A minibinder against the bacterial UPF0102 protein COX53_01885

Target sequence: MACNFDVGKVGEGIAKNYLESKGYIVLEERFRSKRWGELDLICGKEGVLIFVEVKTRVSASFGNPALAVGYYKQKALRRAALYYCKTHPNCSESLRMDVIAIVLDNDGKTACEIKHYKNAF

Starting binder, 67 residues: EKKYTQEEIDALIALFDVLAELHFAAGQGEAYEKANGVTKEERRAKIAGLRKTKFEIMDIVDEYYDQ

Here is the predicted structure of the unmutated complex.
Amino acid sequence: MACNFDVGKVGEGIAKNYLESKGYIVLEERFRSKRWGELDLICGKEGVLIFVEVKTRVSASFGNPALAVGYYKQKALRRAALYYCKTHPNCSESLRMDVIAIVLDNDGKTACEIKHYKNAF
Amino acid sequence: EKKYTQEEIDALIALFDVLAELHFAAGQGEAYEKANGVTKEERRAKIAGLRKTKFEIMDIVDEYYDQ
Repeated sequence: MACNFDVGKVGEGIAKNYLESKGYIVLEERFRSKRWGELDLICGKEGVLIFVEVKTRVSASFGNPALAVGYYKQKALRRAALYYCKTHPNCSESLRMDVIAIVLDNDGKTACEIKHYKNAF
Repeated sequence: EKKYTQEEIDALIALFDVLAELHFAAGQGEAYEKANGVTKEERRAKIAGLRKTKFEIMDIVDEYYDQ
């Protein structure tokens, strides 16, 4: 039976704590819309509204997941981001899309590596 | 009620995606201004126009699928 542990959820929690430690204010987590997509984390810092895609893998695998946000995923994320802006009319005009790539230890809980790619797309 | 065909809705969504890319580019502030040779005022006017159009498209698409 495969493990039911949600490494994506663990990664999102680690990303949130990382961002807060760097002075970001996390405004919302796991934003969902009916048809315009979903966002992992939404943050503010220095007047910029920042949408963060969190990519998580366990250390036994390799590769650079931060470079793998495909064209269709980028479109979906932009749709969700603008829907957020539509439903939050006081949000900043300055927008940014970031990626945080997390590698977990084999325990699936502890971060071996955290890389933050600002303005990733 | 249904003022648009499915083909027209698909075209509006494609336009939305183009406008969204432009919005995020203009949202980069001074970096965009330097790269494109535009003033802050010109950049902000572009953002305002892009917002209105994109939000109108979203309302049209939502109405189409919610009916």

The site centers on a target helix running through Lys75 to Lys86, flanked by strand residues Phe51, Leu95 and Met97 and by loops bearing Lys34, Arg35, Trp36 and Glu93. The binder faces it with helices 1 and 3. All structures and binding outcomes here are computed, not measured. Each round mutates the running best, initially the starting binder.

Round 1. Following Glu21→Asn in helix 1, the complex shows essentially unchanged predicted binding. Glu21 lies against the target's Arg78 and forms a salt bridge with it, whereas the shorter, neutral Asn only grazes it. That charge pair appears dispensable. The mutation is not kept.

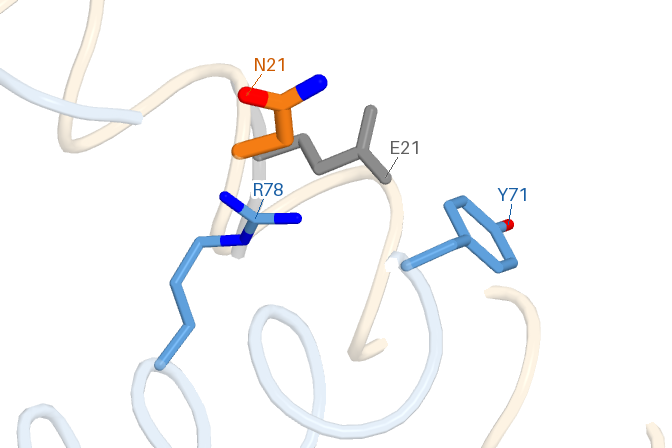
Glu21→Asn near the target's Tyr71 and Arg78, with the old side chain gray, the new one orange and target residues blue. Each close-up shows one of several predicted models, with close polar atoms joined by dashes; the text follows the consensus of the predictions, so the two can differ.

Round 2. With Asp17→Leu and Ala20→Leu in helix 1, predicted binding is far weaker than for the running best. Leu17 still touches the target's Arg79 but gives up Asp17's salt bridge to it and the contact with the target's Lys75. Leu20 presses against the target's Arg78, Arg79 and Leu82, while binder Glu21 loses Arg78. Either lost charge pairing or crowding could be responsible, and both mutations are dropped.

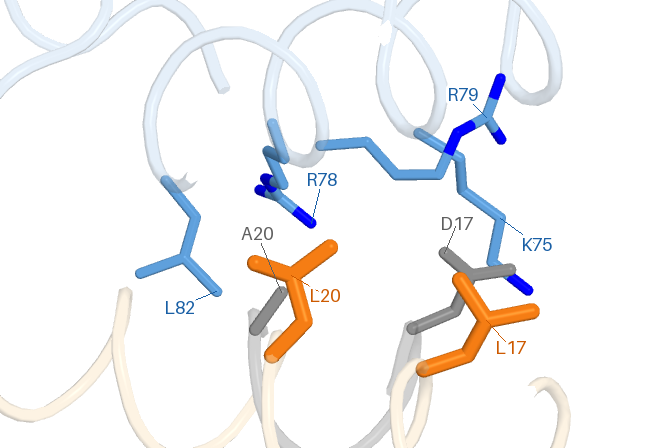
Asp17→Leu and Ala20→Leu with the target's Lys75, Arg78, Arg79 and Leu82.

Round 3. Tyr65→Phe in helix 3, compared with the running best, produces equivalent predicted binding. Either ring rests against the target's Arg35, so the hydroxyl seems to add little. Tyr65 stays.

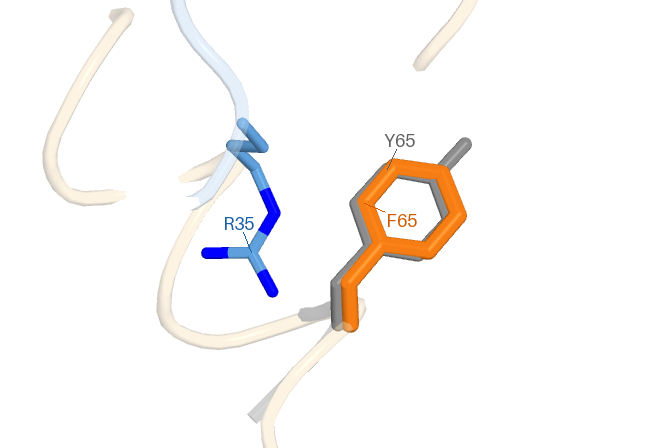
Tyr65→Phe beside the target's Arg35.

Round 4. Following Gly27→Ala in helix 1, the complex shows improved predicted binding. Gly27 only skims the target's Glu93, Ser94 and Leu95. Ala27 settles against Leu95 and forms a backbone-to-backbone hydrogen bond with it, although binder His23 loses that leucine and binder Ile47 loses Glu93. The methyl group plausibly fills a small gap, and alanine also favors a helix more than glycine does. This becomes the running best.

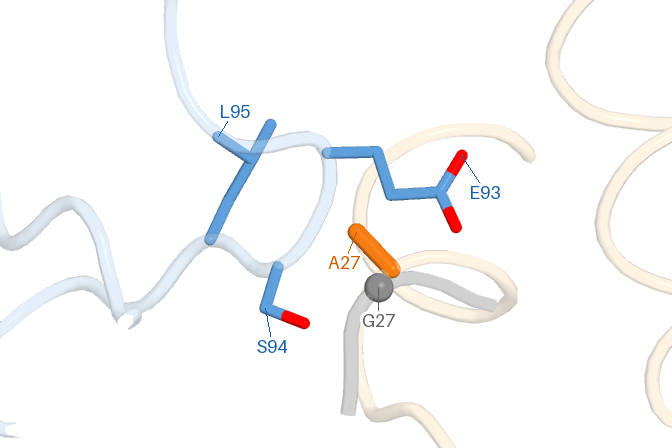
Gly27→Ala with the target's Glu93, Ser94 and Leu95.

Round 5. With Phe24→Ser in helix 1 and Arg44→Asn in helix 3, binding is predicted to be far weaker than for the running best. Phe24 occupies a largely hydrophobic pocket formed by the target's Phe51, Arg78, Ala81, Leu82, Leu95 and Met97, where serine offers only a hydrogen bond to Arg78. Asn44 loses the salt bridge to the target's Glu93, and binder Gln28 its hydrogen bond to the target's Asn119. The emptied pocket is the likelier cause, though the pairing leaves that unproven. Neither mutation is kept.

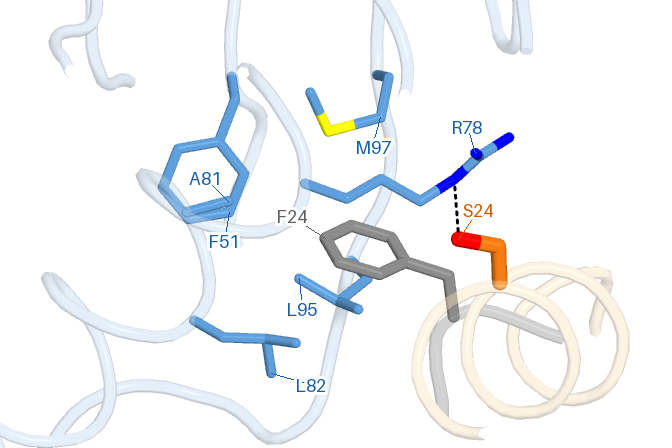
Phe24→Ser among the target's Phe51, Arg78, Ala81, Leu82, Leu95 and Met97.

Round 6. Ala27→Met, compared with the running best, produces looser predicted binding. Methionine touches the target's Ser94 and Leu95, but the backbone hydrogen bond disappears, as do the salt bridges from binder Glu21 and Arg44. A long side chain may hold the two backbones apart. Ala27 stays.

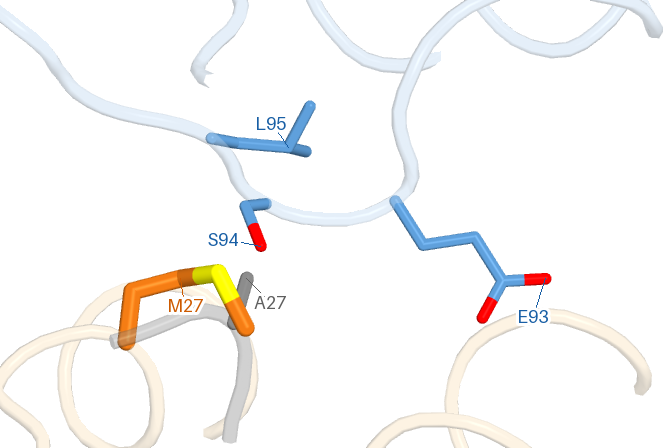
Ala27→Met with the target's Glu93, Ser94 and Leu95.

Round 7. Following Glu21→Val in helix 1 and Met58→Phe in helix 3, the complex shows improved predicted binding. Val21 keeps contact with the target's Arg78 without a salt bridge, and binder Ala20 now meets that arginine too. Phe58 has the same target neighbors as methionine: Trp36, Leu82, Tyr83 and Lys86. A rigid ring may fill this partly aromatic patch better, but the gain cannot be assigned to either mutation alone. Both enter the running best.

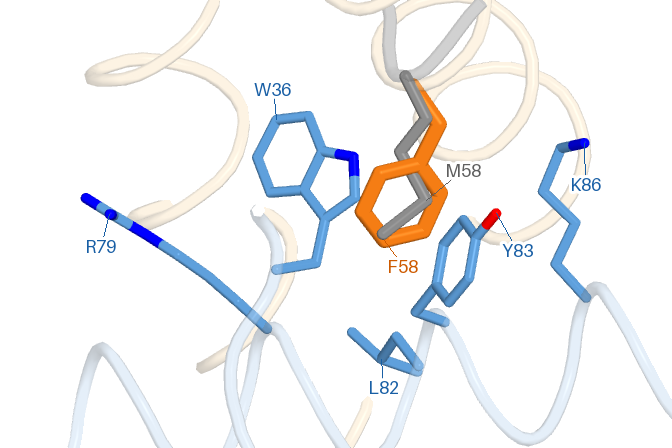
Met58→Phe among the target's Trp36, Arg79, Leu82, Tyr83 and Lys86.

Round 8. With Phe16→Tyr and Val21→Tyr in helix 1, predicted binding is much weaker than for the running best. Tyr16 keeps phenylalanine's contacts with the target's Arg79 and Leu82. Tyr21 hardly reaches the target's Arg78, and binder Ala20 loses it. These modest changes do not explain so large a drop, though a buried hydroxyl at 16 or excess bulk at 21 might. Both mutations are discarded.

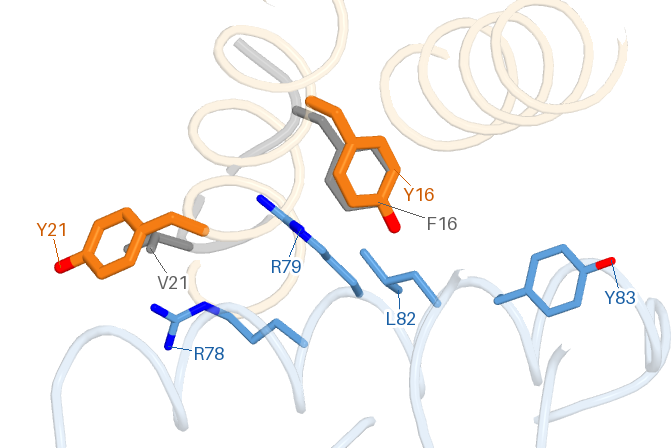
Phe16→Tyr and Val21→Tyr with the target's Arg78, Arg79, Leu82 and Tyr83.

Round 9. Ala27→Gly, compared with the running best, produces looser predicted binding. The backbone hydrogen bond to the target's Leu95 survives, but the close fit against its Ser94 and Leu95 is lost. This suggests that the methyl group matters in its own right, so Ala27 remains.

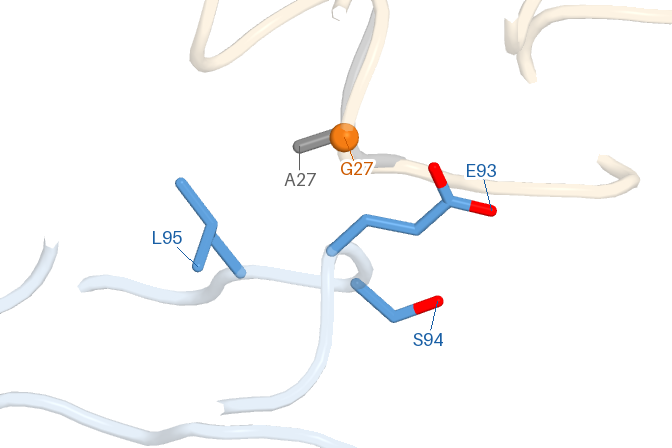
Ala27→Gly with the target's Glu93, Ser94 and Leu95.

Round 10. Following Asp17→Pro in helix 1 and Phe58→Trp in helix 3, the complex shows severely impaired predicted binding. The variant cannot be placed reliably on the target, so its contacts are unknown. Proline removes Asp17's salt bridges to the target's Lys75 and Arg79 and tends to break helices, while tryptophan may be too large for the space beside the target's Trp36 and Tyr83. Neither is kept.

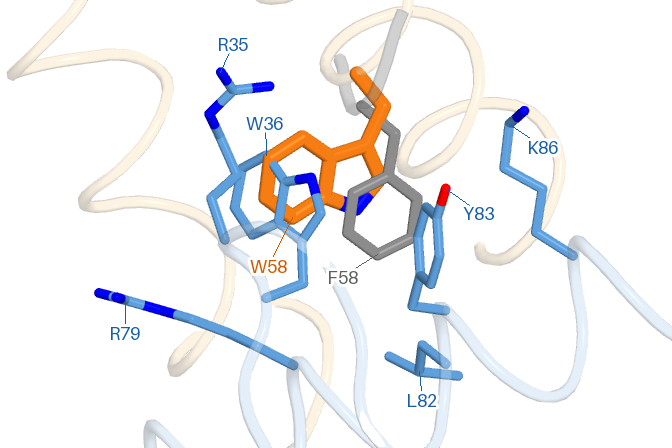
Phe58→Trp, with the variant laid onto the earlier design's pose, near the target's Trp36, Leu82, Tyr83 and Lys86.

Round 11. With Arg44→Gln in helix 3, predicted binding is about the same as for the running best. Glutamine stays against the target's Glu93 and replaces the salt bridge with a hydrogen bond, so a charge at 44 seems optional. Arg44 is retained.

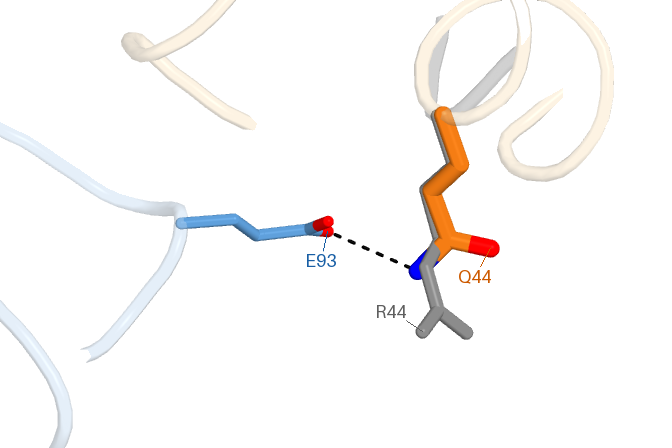
Arg44→Gln beside the target's Glu93.

Round 12. Lys54→Ala in helix 3, compared with the running best, produces equivalent predicted binding. Alanine gives up most of lysine's contact with the target's Leu82. Binder Phe55 now reaches that leucine and binder Arg51 meets the target's Cys85, which may offset this and small losses elsewhere. Lys54 stays.

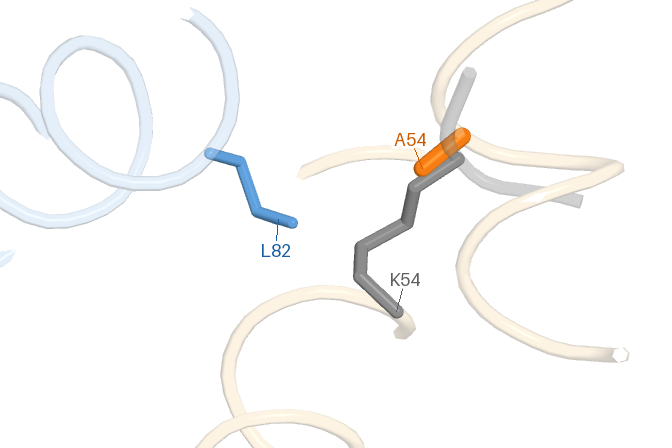
Lys54→Ala beside the target's Leu82.

Round 13. Following Ile13→Val in helix 1, the complex shows little change in predicted binding. Isoleucine only brushes the target's Arg79, and valine is similarly distant from its Arg79 and Trp36. At this rim position one methyl group appears to matter little, and the mutation is not adopted.

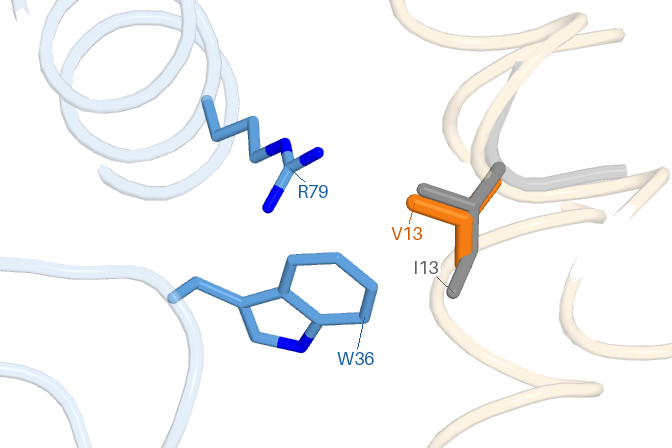
Ile13→Val near the target's Trp36 and Arg79.

Round 14. With Ala27→Asn in helix 1 and Phe55→Pro in helix 3, predicted binding is far weaker than for the running best. No dependable bound arrangement emerges. Asparagine puts a larger, polar group where alanine fits against the target's Leu95. Proline removes the ring lying on the target's Cys85 and Lys86 and probably distorts helix 3. Either could be enough, and both are dropped.

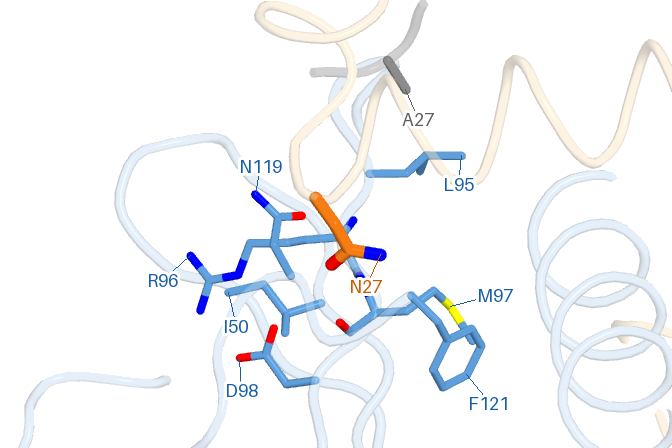
Ala27→Asn, with the variant laid onto the earlier design's pose, near the target's Leu95, Arg96, Met97 and Asn119.

Round 15. Arg44→Met and Arg51→Lys in helix 3, compared with the running best, produce equivalent predicted binding. Met44 touches the target's Glu93 without a salt bridge, and binder Arg43 loses its bridge as well. Lys51 forms a new one to Glu93, whereas Arg51 merely grazes the target's Cys85 and Pro89. The glutamate seems able to switch partners. The running best is unchanged.

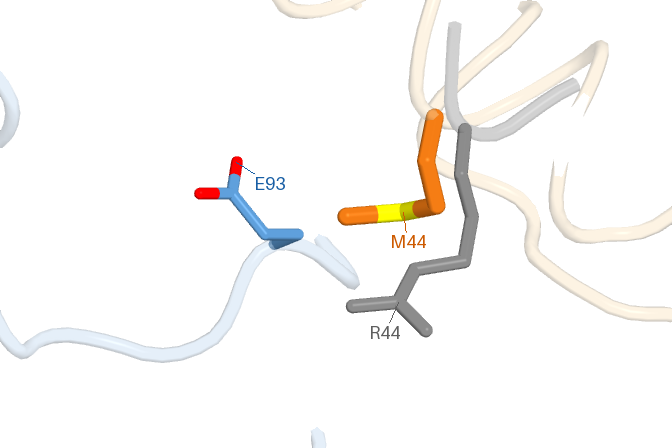
Arg44→Met beside the target's Glu93.

Round 16. Following Asp66→Ser near the end of helix 3, the complex shows essentially unchanged predicted binding. Asp66 forms salt bridges with the target's Lys34 and Arg35, while serine makes no lasting contact. Such charge pairs at an edge are probably exposed to water and worth little. Asp66 stays.

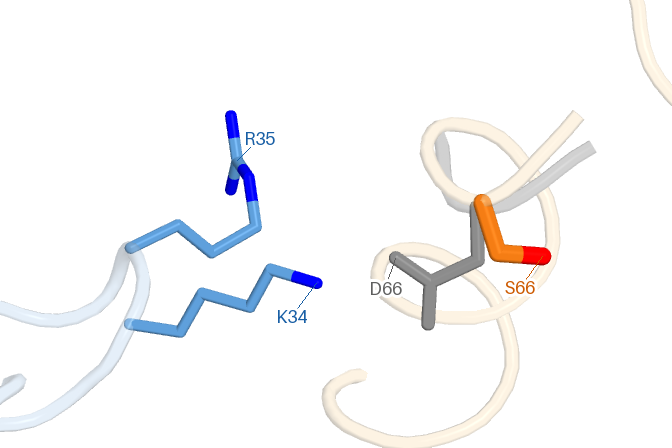
Asp66→Ser near the target's Lys34 and Arg35.

The best design overall comes from round 7 and carries Glu21→Val, Gly27→Ala and Met58→Phe. Its interface is modelled with confidence, and it is predicted to bind better than the starting binder.

Final binder: EKKYTQEEIDALIALFDVLAVLHFAAAQGEAYEKANGVTKEERRAKIAGLRKTKFEIFDIVDEYYDQ

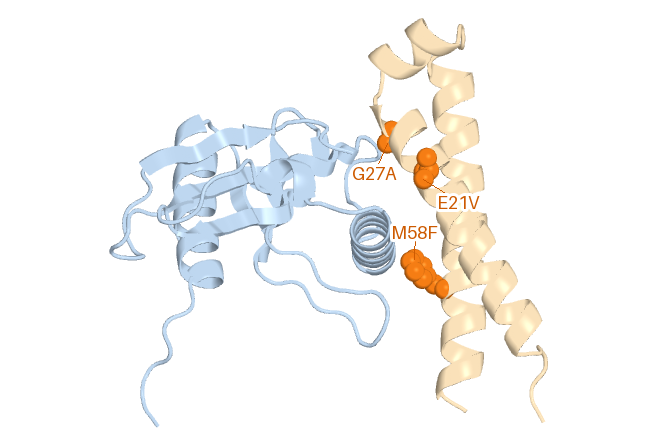
The whole final complex, with the target pale blue, the binder pale orange and side chains that differ from the start as orange spheres.

For this target, the predictions favor a well-fitted hydrophobic center. Binder Phe24 fills the pocket by the target's Phe51, Leu95 and Met97, Phe58 sits between its Trp36, Leu82, Tyr83 and Lys86, and Phe16 and Phe55 flank its helix. The clearest single preference is at binder position 27, where alanine against the target's Leu95 does better than either glycine or methionine. Valine at 21 and phenylalanine at 58 are favored as a pair.

Around that center, the favored design sets binder Asp17 against the target's Lys75 and Arg79, Asp59 against its Lys86, and Asp62 against its Arg35. Asp17 looks worth keeping, though it is never mutated alone, and the other two are untested. Binder positions 13, 44, 54, 65 and 66 tolerate changes without predicted gain. The predictions argue against bulk at 27 and, on the less certain evidence of paired mutations, against a small polar residue at 24, large side chains at 20 and 21, tyrosine at 16, tryptophan at 58, and proline within either contacting helix.